# Side-chain replacements in a minibinder against a Streptomyces SsgA family regulator

The surface covered by this 67-residue minibinder was a set of strands and their flanking loops on a Streptomyces SsgA family sporulation/cell division regulator. It mixed hydrophobic, polar and charged side chains, and the binder's second and third helices lay across it. Every statement about binding here came from prediction, and neither structures nor outcomes were measured.

Target sequence: MSWDVILLRLPDDVTSVQEIPANYTPDPLGRRHDVLAAVTQAVPDVDLSDPAWGELSGPTWSIELNIGSEDPVDSVMLHIRGSGDDVLTPVLRLAEALRCKALDCAEGDLITPGQTSGWHAFQQFRDRVVGPSQ

Starting binder: DLLEELRRYVRRSRAGGLFAVVARRVAARAARYAERAARGEPDDPGEVLSIRGQMQILRRLAIRARQ

Backbone model:
Amino acid sequence: MSWDVILLRLPDDVTSVQEIPANYTPDPLGRRHDVLAAVTQAVPDVDLSDPAWGELSGPTWSIELNIGSEDPVDSVMLHIRGSGDDVLTPVLRLAEALRCKALDCAEGDLITPGQTSGWHAFQQFRDRVVGPSQ
Amino acid sequence: DLLEELRRYVRRSRAGGLFAVVARRVAARAARYAERAARGEPDDPGEVLSIRGQMQILRRLAIRARQ
């Protein structure tokens, strides 16, 4: 079970999915080659042996990077498993490197250094449904 | 079923807009899960729950698109 975060271009003043204009079309993150390079520079330990499905592991967490094969790349989705706030560091680093926002797919809120409650809510929900360490 | 719902989202991903951007990532994950199942890998209920959770953002975006 994963906490899912999408990286996509959103207006700077948006704080939640409700604030996004109904007719909004995000600009692409960039050409696929440039997106892959930015990901590697932001998180050098990432495994991009399959560039459509990046893998990054920490001591108590993992991130699967759902990049896809389209060119240009419109968004990257992160499938985050495990526990601990350390995982938020690479999430925010990726958003900065791609000059985009990180949106919590469950809560519909943007993830910032000051707004990380969705990650904690997910861990509580997962532990209730499937048990700890899943 | 979940795969048929996601196939509908895949078709809509070619329409453009915010919905399409998000739906492409959700559909790619569902296709990866379906490929694992086709290879005979064990079911993973936690992955099904995750894909259904992703559907919540798509439902919110679909509601907004109708307004």

Each variant was made from and compared with the baseline, the best design up to that point. Residues belong to the binder unless assigned to the target.

## p.Arg32Phe and p.Arg64Ile

Arg32, in helix 2, lay against target Trp53 and formed a salt bridge with target Glu64. Arg64, in helix 3, hydrogen-bonded to the target backbone at Gln18 and Ile20. With both replaced, binding was predicted to be compromised.

Phe32 kept the tryptophan contact without the salt bridge, and Ile64 traded its hydrogen bonds for contact with target Val17. Either polar loss could have been responsible.

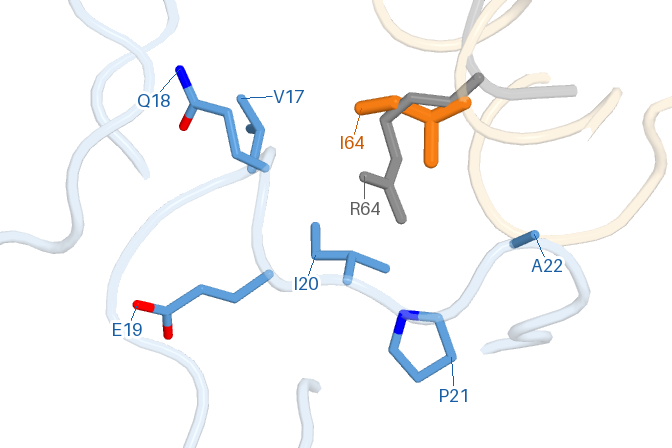
The p.Arg64Ile site, with the old side chain gray, the new one orange, and target residues including Val17, Gln18 and Ile20 blue. Here and below, any dashes link polar atoms that lie close in one sampled model; some don't hold up in repeat predictions, and the text doesn't count them.

## p.Arg24Lys and p.Arg32Lys

These helix 2 arginines paired with target Asp74 and Glu64, respectively. When both became lysine, computed binding stayed flat, and the baseline stood.

Both salt bridges survived, as did the contact with target Trp53, suggesting that a positive charge on a long side chain sufficed.

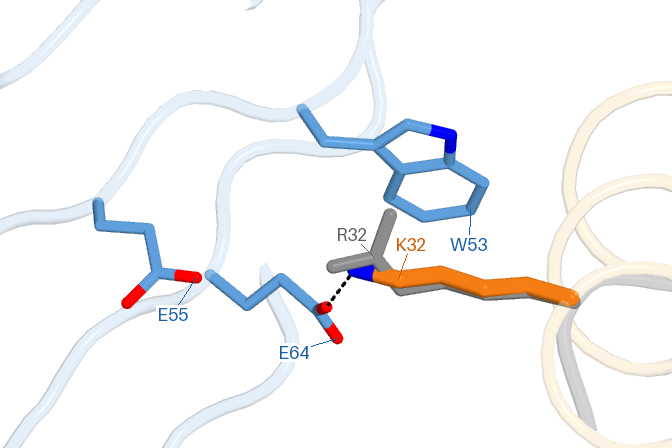
The p.Arg32Lys site beside target Trp53 and Glu64.

## p.Val21Arg and p.Arg64Ile

Val21, in helix 2, rested on target Pro26 and Asp74, while Arg64 bonded to the target backbone. In the prediction, this pair seemed binding-neutral and was not kept.

Arg21 gained a salt bridge to target Asp74 and a hydrogen bond to the backbone of target Pro26, while Ile64 only grazed target Ala22. Gain and loss may have cancelled, or both may have been small.

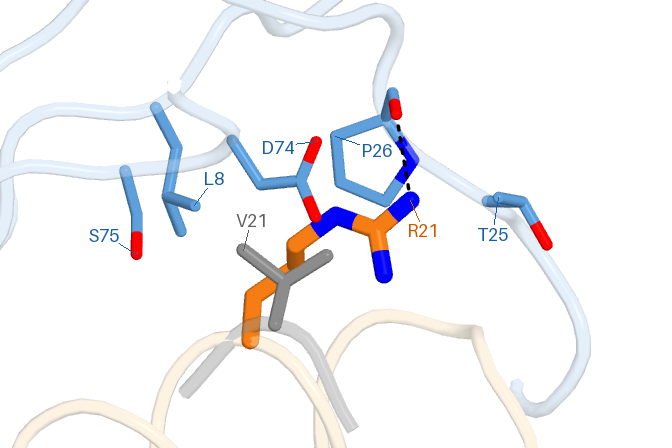
The p.Val21Arg site among target Leu8, Pro26, Asp74 and Ser75.

## p.Ala28Arg and p.Gln54Gly

Ala28, in helix 2, touched target Trp53, and Gln54, in helix 3, hydrogen-bonded to target Asp4 and His79. With these replacements, the modelled association seemed to hold, leaving the baseline unchanged.

Arg28 hydrogen-bonded to target Asn66 and the backbone of target Ala52, whereas Gly54 made no lasting contact. Their separate effects could not be told apart.

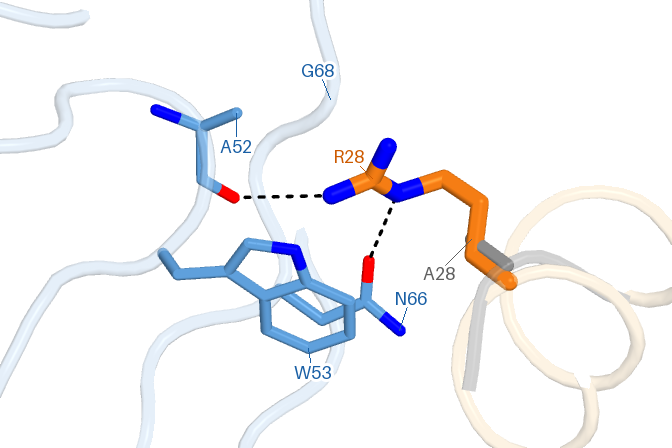
The p.Ala28Arg site with target Ala52, Trp53, Asn66 and Gly68.

## p.Arg25Asn and p.Arg64Asn

Arg25, in helix 2, hydrogen-bonded to target Asn66, paired with target Glu70 and lay along target Ser75 and Met77. Arg64 held the target backbone. With asparagine at both, predicted binding was essentially untouched, and neither was retained.

Asn25 lost the salt bridge but hydrogen-bonded to target Ser75, which may have compensated. Asn64 scarcely reached the target, suggesting that the bonds from Arg64 were dispensable.

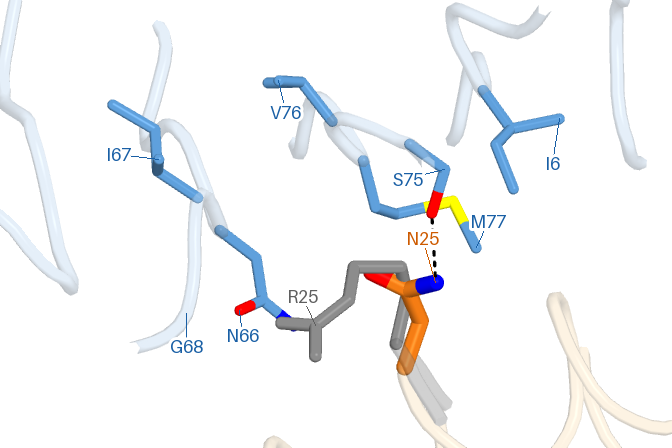
The p.Arg25Asn site near target Asn66, Ser75 and Met77.

## p.Val21Ser and p.Gly53Asp

Val21 sat against target Pro26 and Asp74, and Gly53, in helix 3, brushed target Cys105. When these replacements were applied, predicted binding went down.

Ser21 hydrogen-bonded to target Ser75 but gave up the valine's packing, and Asp53 found no stable partner. Lost nonpolar contact or an unpaired charge near the interface could explain the decline.

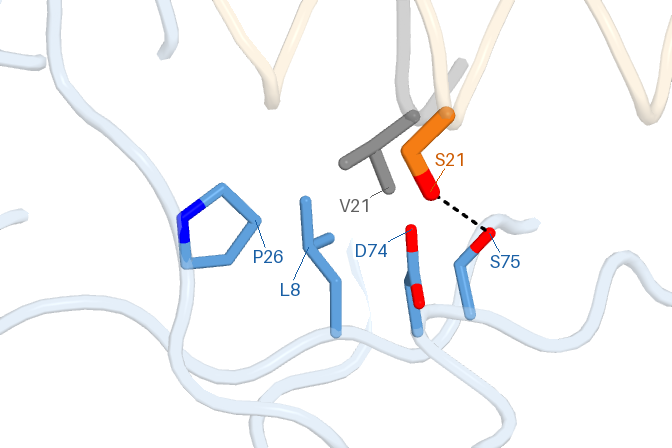
The p.Val21Ser site with target Pro26, Asp74 and Ser75.

## p.Ala28Gly and p.Glu47Ala

Ala28 contacted target Trp53, while Glu47, in helix 3, formed a salt bridge with target Arg81. This combination seemed to hurt computed binding.

Gly28 made only faint contact with the tryptophan, and Ala47 could not pair with the arginine. Either loss may have mattered, as may glycine's tendency to destabilize helices.

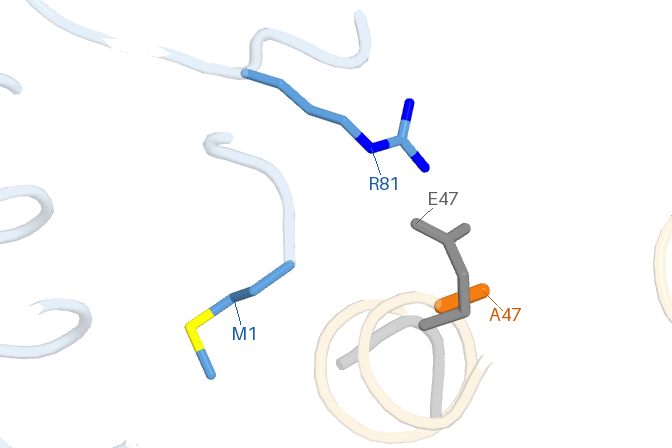
The p.Glu47Ala site beside target Met1 and Arg81.

## p.Val22Met and p.Ala28His

In helix 2, Val22 touched target Ile6 and Ala28 touched target Trp53. With the larger side chains, the predicted association seemed to improve, and this variant became the baseline.

Met22 reached target Met77 and Cys105 as well as Ile6. His28 settled among target Ala52, Trp53, Asn66 and Gly68, hydrogen-bonding to the tryptophan and asparagine. Both plausibly filled unused space, one with a flexible nonpolar chain and the other with a polar ring, so neither earned sole credit.

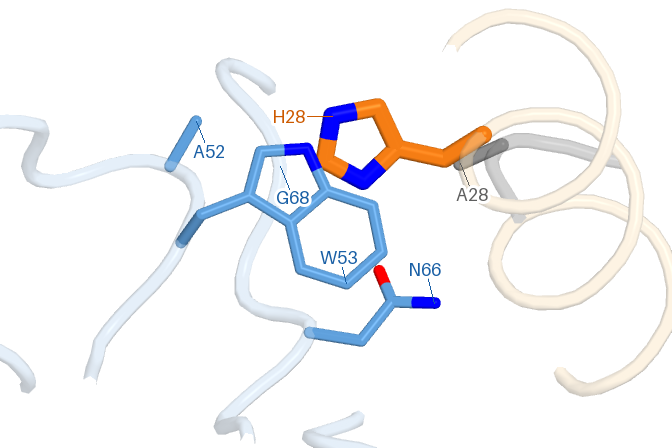
The p.Ala28His site among target Ala52, Trp53, Asn66 and Gly68.

## p.Met22Val and p.Ser50Ala

Met22 spanned target Ile6, Met77 and Cys105, and Ser50, in helix 3, hydrogen-bonded to the backbone of target Ser2. Once both were replaced, binding was expected to be compromised.

Of the methionine's partners, Val22 retained only target Ile6, and Ala50 had no hydroxyl for the backbone bond. The cost could have come from either position.

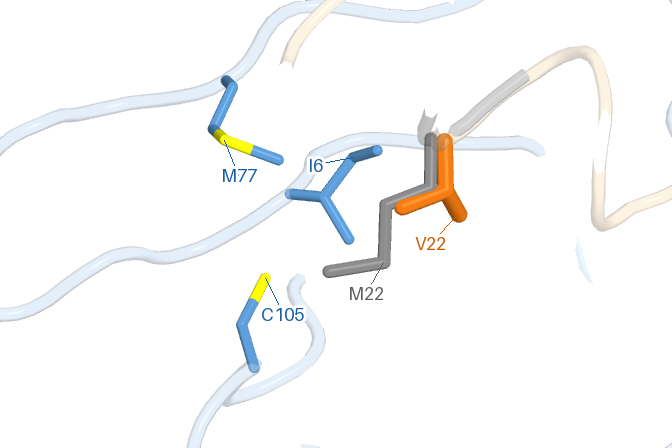
The p.Met22Val site with target Ile6, Met77 and Cys105.

## p.Asp1Ser and p.Gln54Gly

Asp1, at the binder's N-terminus, had no persistent target contact, while Gln54 touched and hydrogen-bonded to target Asp4. When both were replaced, computed binding went up, and both replacements entered the baseline.

Neither new residue engaged the target steadily, although Arg25 gained a bond to the backbone of target Asn66. The contacts did not clearly explain the gain, and Gly54 had earlier been part of a neutral pair.

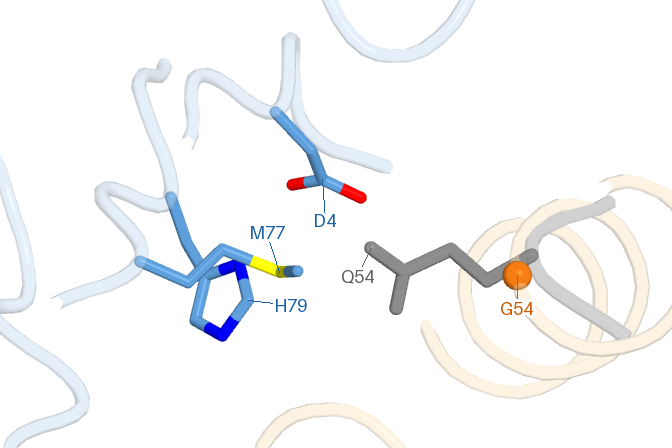
The p.Gln54Gly site near target Asp4, Met77 and His79.

## p.His28Tyr and p.Arg29Gly

His28 hydrogen-bonded to target Trp53 and Asn66. Its neighbor Arg29 paired with target Asp4, hydrogen-bonded to target Ser2 and His79, and leaned on target Trp53. These replacements seemed to hurt predicted binding severely.

The binder shifted, Tyr28 lacked the histidine's hydrogen bonds, and Arg32 lost its salt bridge to target Glu64. Gly29 kept almost none of the arginine's network, a likely cause, although the bulkier tyrosine may have contributed.

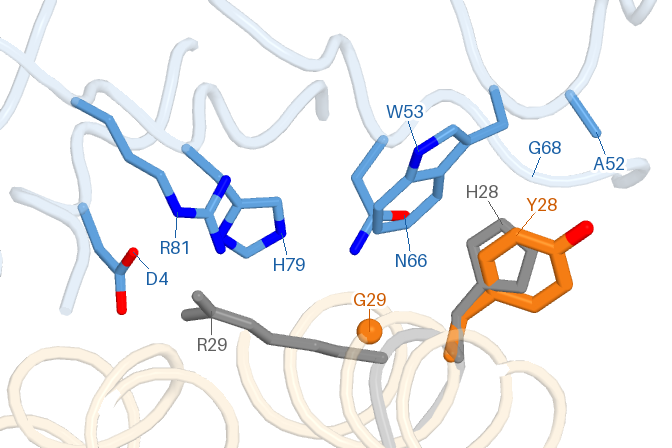
The p.His28Tyr and p.Arg29Gly sites with target Asp4, Trp53, Asn66 and His79.

## p.Arg32Asn and p.Gly46Ile

Arg32 engaged target Trp53 and Glu64, while Gly46, in helix 3, skimmed target Met1. With this pair, the modelled association seemed to deteriorate.

Ile46 added contacts with target Met1, Val130 and Gln134, but Asn32 lost the salt bridge, and His28 lost its hydrogen bond to target Trp53. Together with the phenylalanine and lysine variants, this suggested a preference for positive charge at position 32.

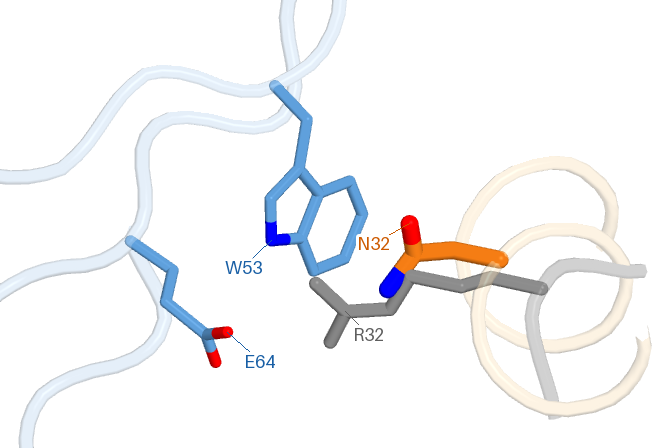
The p.Arg32Asn site beside target Trp53 and Glu64.

## p.Arg25Ile and p.Ser50Leu

Arg25 made polar contacts with target Asn66, Ile67 and Glu70, and Ser50 bonded to the backbone of target Ser2. With both made hydrophobic, binding was predicted to be badly compromised.

The binder adopted a different pose, with Ile25 on target Ile6, Met77 and Cys105 and Leu50 lacking a steady partner. The lost directional bonds had probably helped to orient the helices.

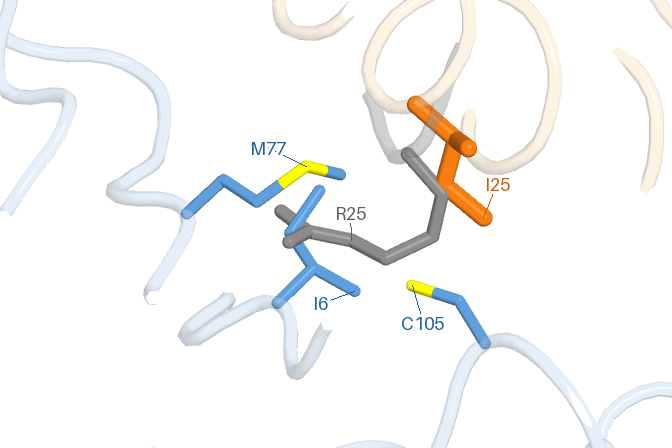
The p.Arg25Ile site with target Ile6, Met77 and Cys105, the old binder overlaid on the new pose.

## p.Met22Val and p.Ile57Phe

Met22 contacted target Ile6, Met77 and Cys105, and Ile57, in helix 3, touched the same cysteine. When these replacements were applied, predicted binding went up, making this the baseline.

Val22 again reached only target Ile6, while Phe57 covered target Leu103 and Cys105, and Arg60 gained a bond to the backbone of target Glu107. The broad aromatic ring probably suited this nonpolar patch and may have made the methionine's reach unnecessary.

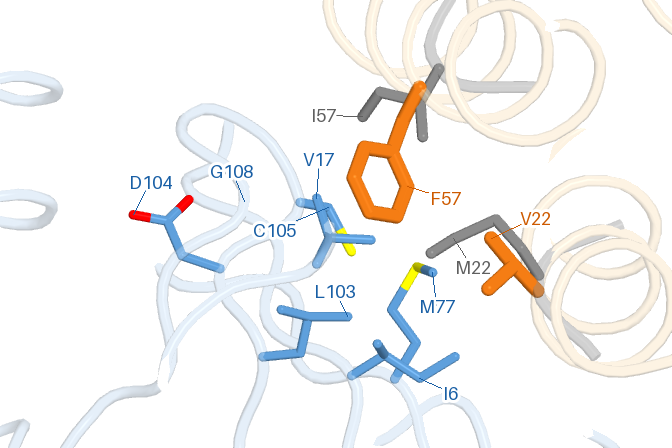
The p.Ile57Phe and p.Met22Val sites with target Ile6, Met77, Leu103 and Cys105.

## p.Val21Tyr and p.Ser50Leu

Val21 lay against target Pro26 and Asp74, and Ser50 held the backbone of target Ser2. In the computation, this pair seemed to hurt binding greatly.

The binder could not be placed reliably, so no new contacts could be read. Crowding at either site was possible, and Leu50 had now featured in two large declines.

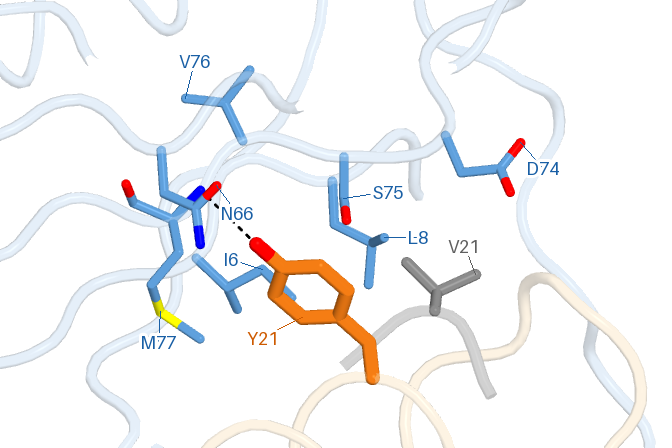
The p.Val21Tyr site with target Leu8, Asp74 and Ser75.

## p.Arg25Val and p.Glu47Asp

Arg25 bonded to target Asn66, Ile67 and Glu70, while Glu47 paired with target Arg81. With these replacements, the predicted association seemed to deteriorate sharply.

Asp47 preserved its salt bridge. Val25 still touched target Asn66 and Met77 but made no side-chain polar bonds, which made it the likelier cause. Valine is also a poorer helix former than arginine.

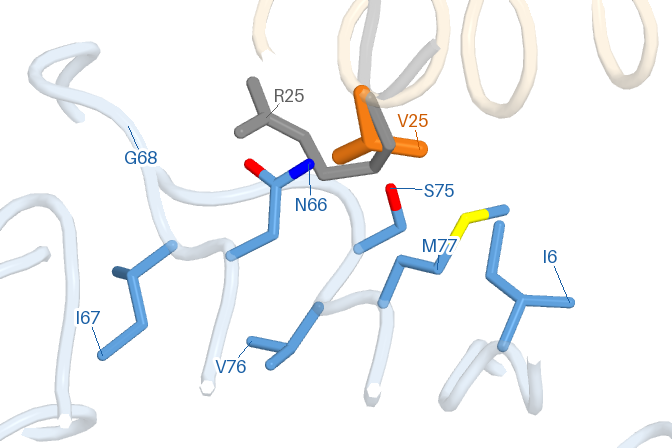
The p.Arg25Val site near target Asn66, Ile67 and Met77.

## p.Arg25Gln and p.Arg64Val

Arg25 had the same polar network, and Arg64 bonded to the target backbone at Val17 and Ile20. With both replaced, computed binding was about unchanged, and the baseline stayed.

Gln25 hydrogen-bonded to the side chains and backbones of target Asn66 and Ser75, while Val64 made only glancing contacts. Like asparagine, glutamine suggested that hydrogen bonding mattered more than charge at position 25.

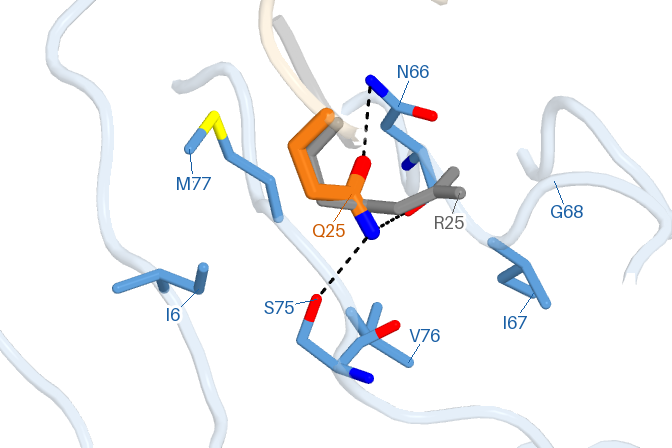
The p.Arg25Gln site near target Asn66, Ser75 and Met77.

## p.Leu49Phe and p.Phe57Ile

Leu49, in helix 3, lightly touched target Met1 and Val129, and Phe57 covered target Leu103 and Cys105. When this pair was applied, modelled binding went down.

Phe49 gained packing against target Met1 and Phe125, but Ile57 fell short of target Leu103, and Arg60 lost its bond to target Glu107. This mirrored the earlier gain and supported a role for the ring at position 57, without isolating it.

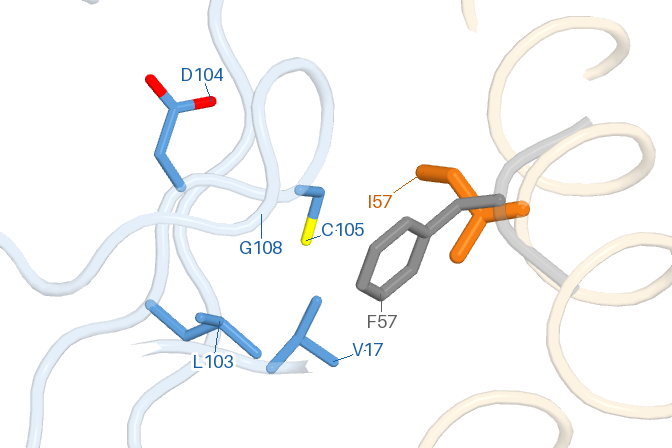
The p.Phe57Ile site beside target Leu103 and Cys105.

## The design with p.Asp1Ser, p.Ala28His, p.Gln54Gly and p.Ile57Phe

The best design was the baseline established by p.Met22Val and p.Ile57Phe, with position 22 back at its starting valine. Its predicted binding was far better than that of the start, and its interface was modelled with confidence.

Final binder: SLLEELRRYVRRSRAGGLFAVVARRVAHRAARYAERAARGEPDDPGEVLSIRGGMQFLRRLAIRARQ

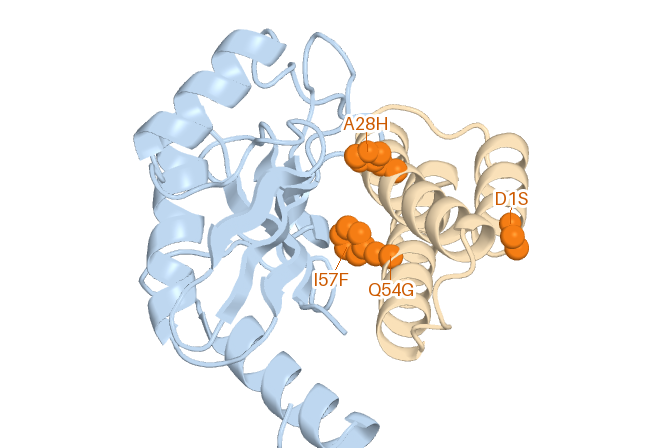
The whole final complex, with the target pale blue, the binder pale orange and side chains that differ from the start as orange spheres.

## What the predictions favored

Because replacements came in pairs, preferences at single positions remained inferences. On helix 2, the predictions favored a hydrogen-bonding side chain at 25 (arginine, glutamine or asparagine) facing target Asn66 and Ser75, and histidine at 28 beside target Trp53. They also favored arginine at 29 for target Asp4 and His79, and arginine or lysine at 32 for target Glu64. Position 21 accepted valine or arginine against target Pro26, position 22 valine or methionine against target Ile6, and position 24 arginine or lysine opposite target Asp74.

On helix 3, they favored glutamate at 47 opposite target Arg81, serine at 50 for the backbone of target Ser2, and phenylalanine at 57 over target Leu103 and Cys105. Position 54 needed no side chain, and position 64 appeared permissive.

The choices to avoid were those in the steepest predicted declines: branched hydrophobic residues at 25, leucine at 50, tyrosine at 21, and tyrosine at 28 combined with glycine at 29. Uncharged residues at 32 also accompanied losses, and extra hydrophobic contact at 46 or 49 did not rescue the variants that carried it.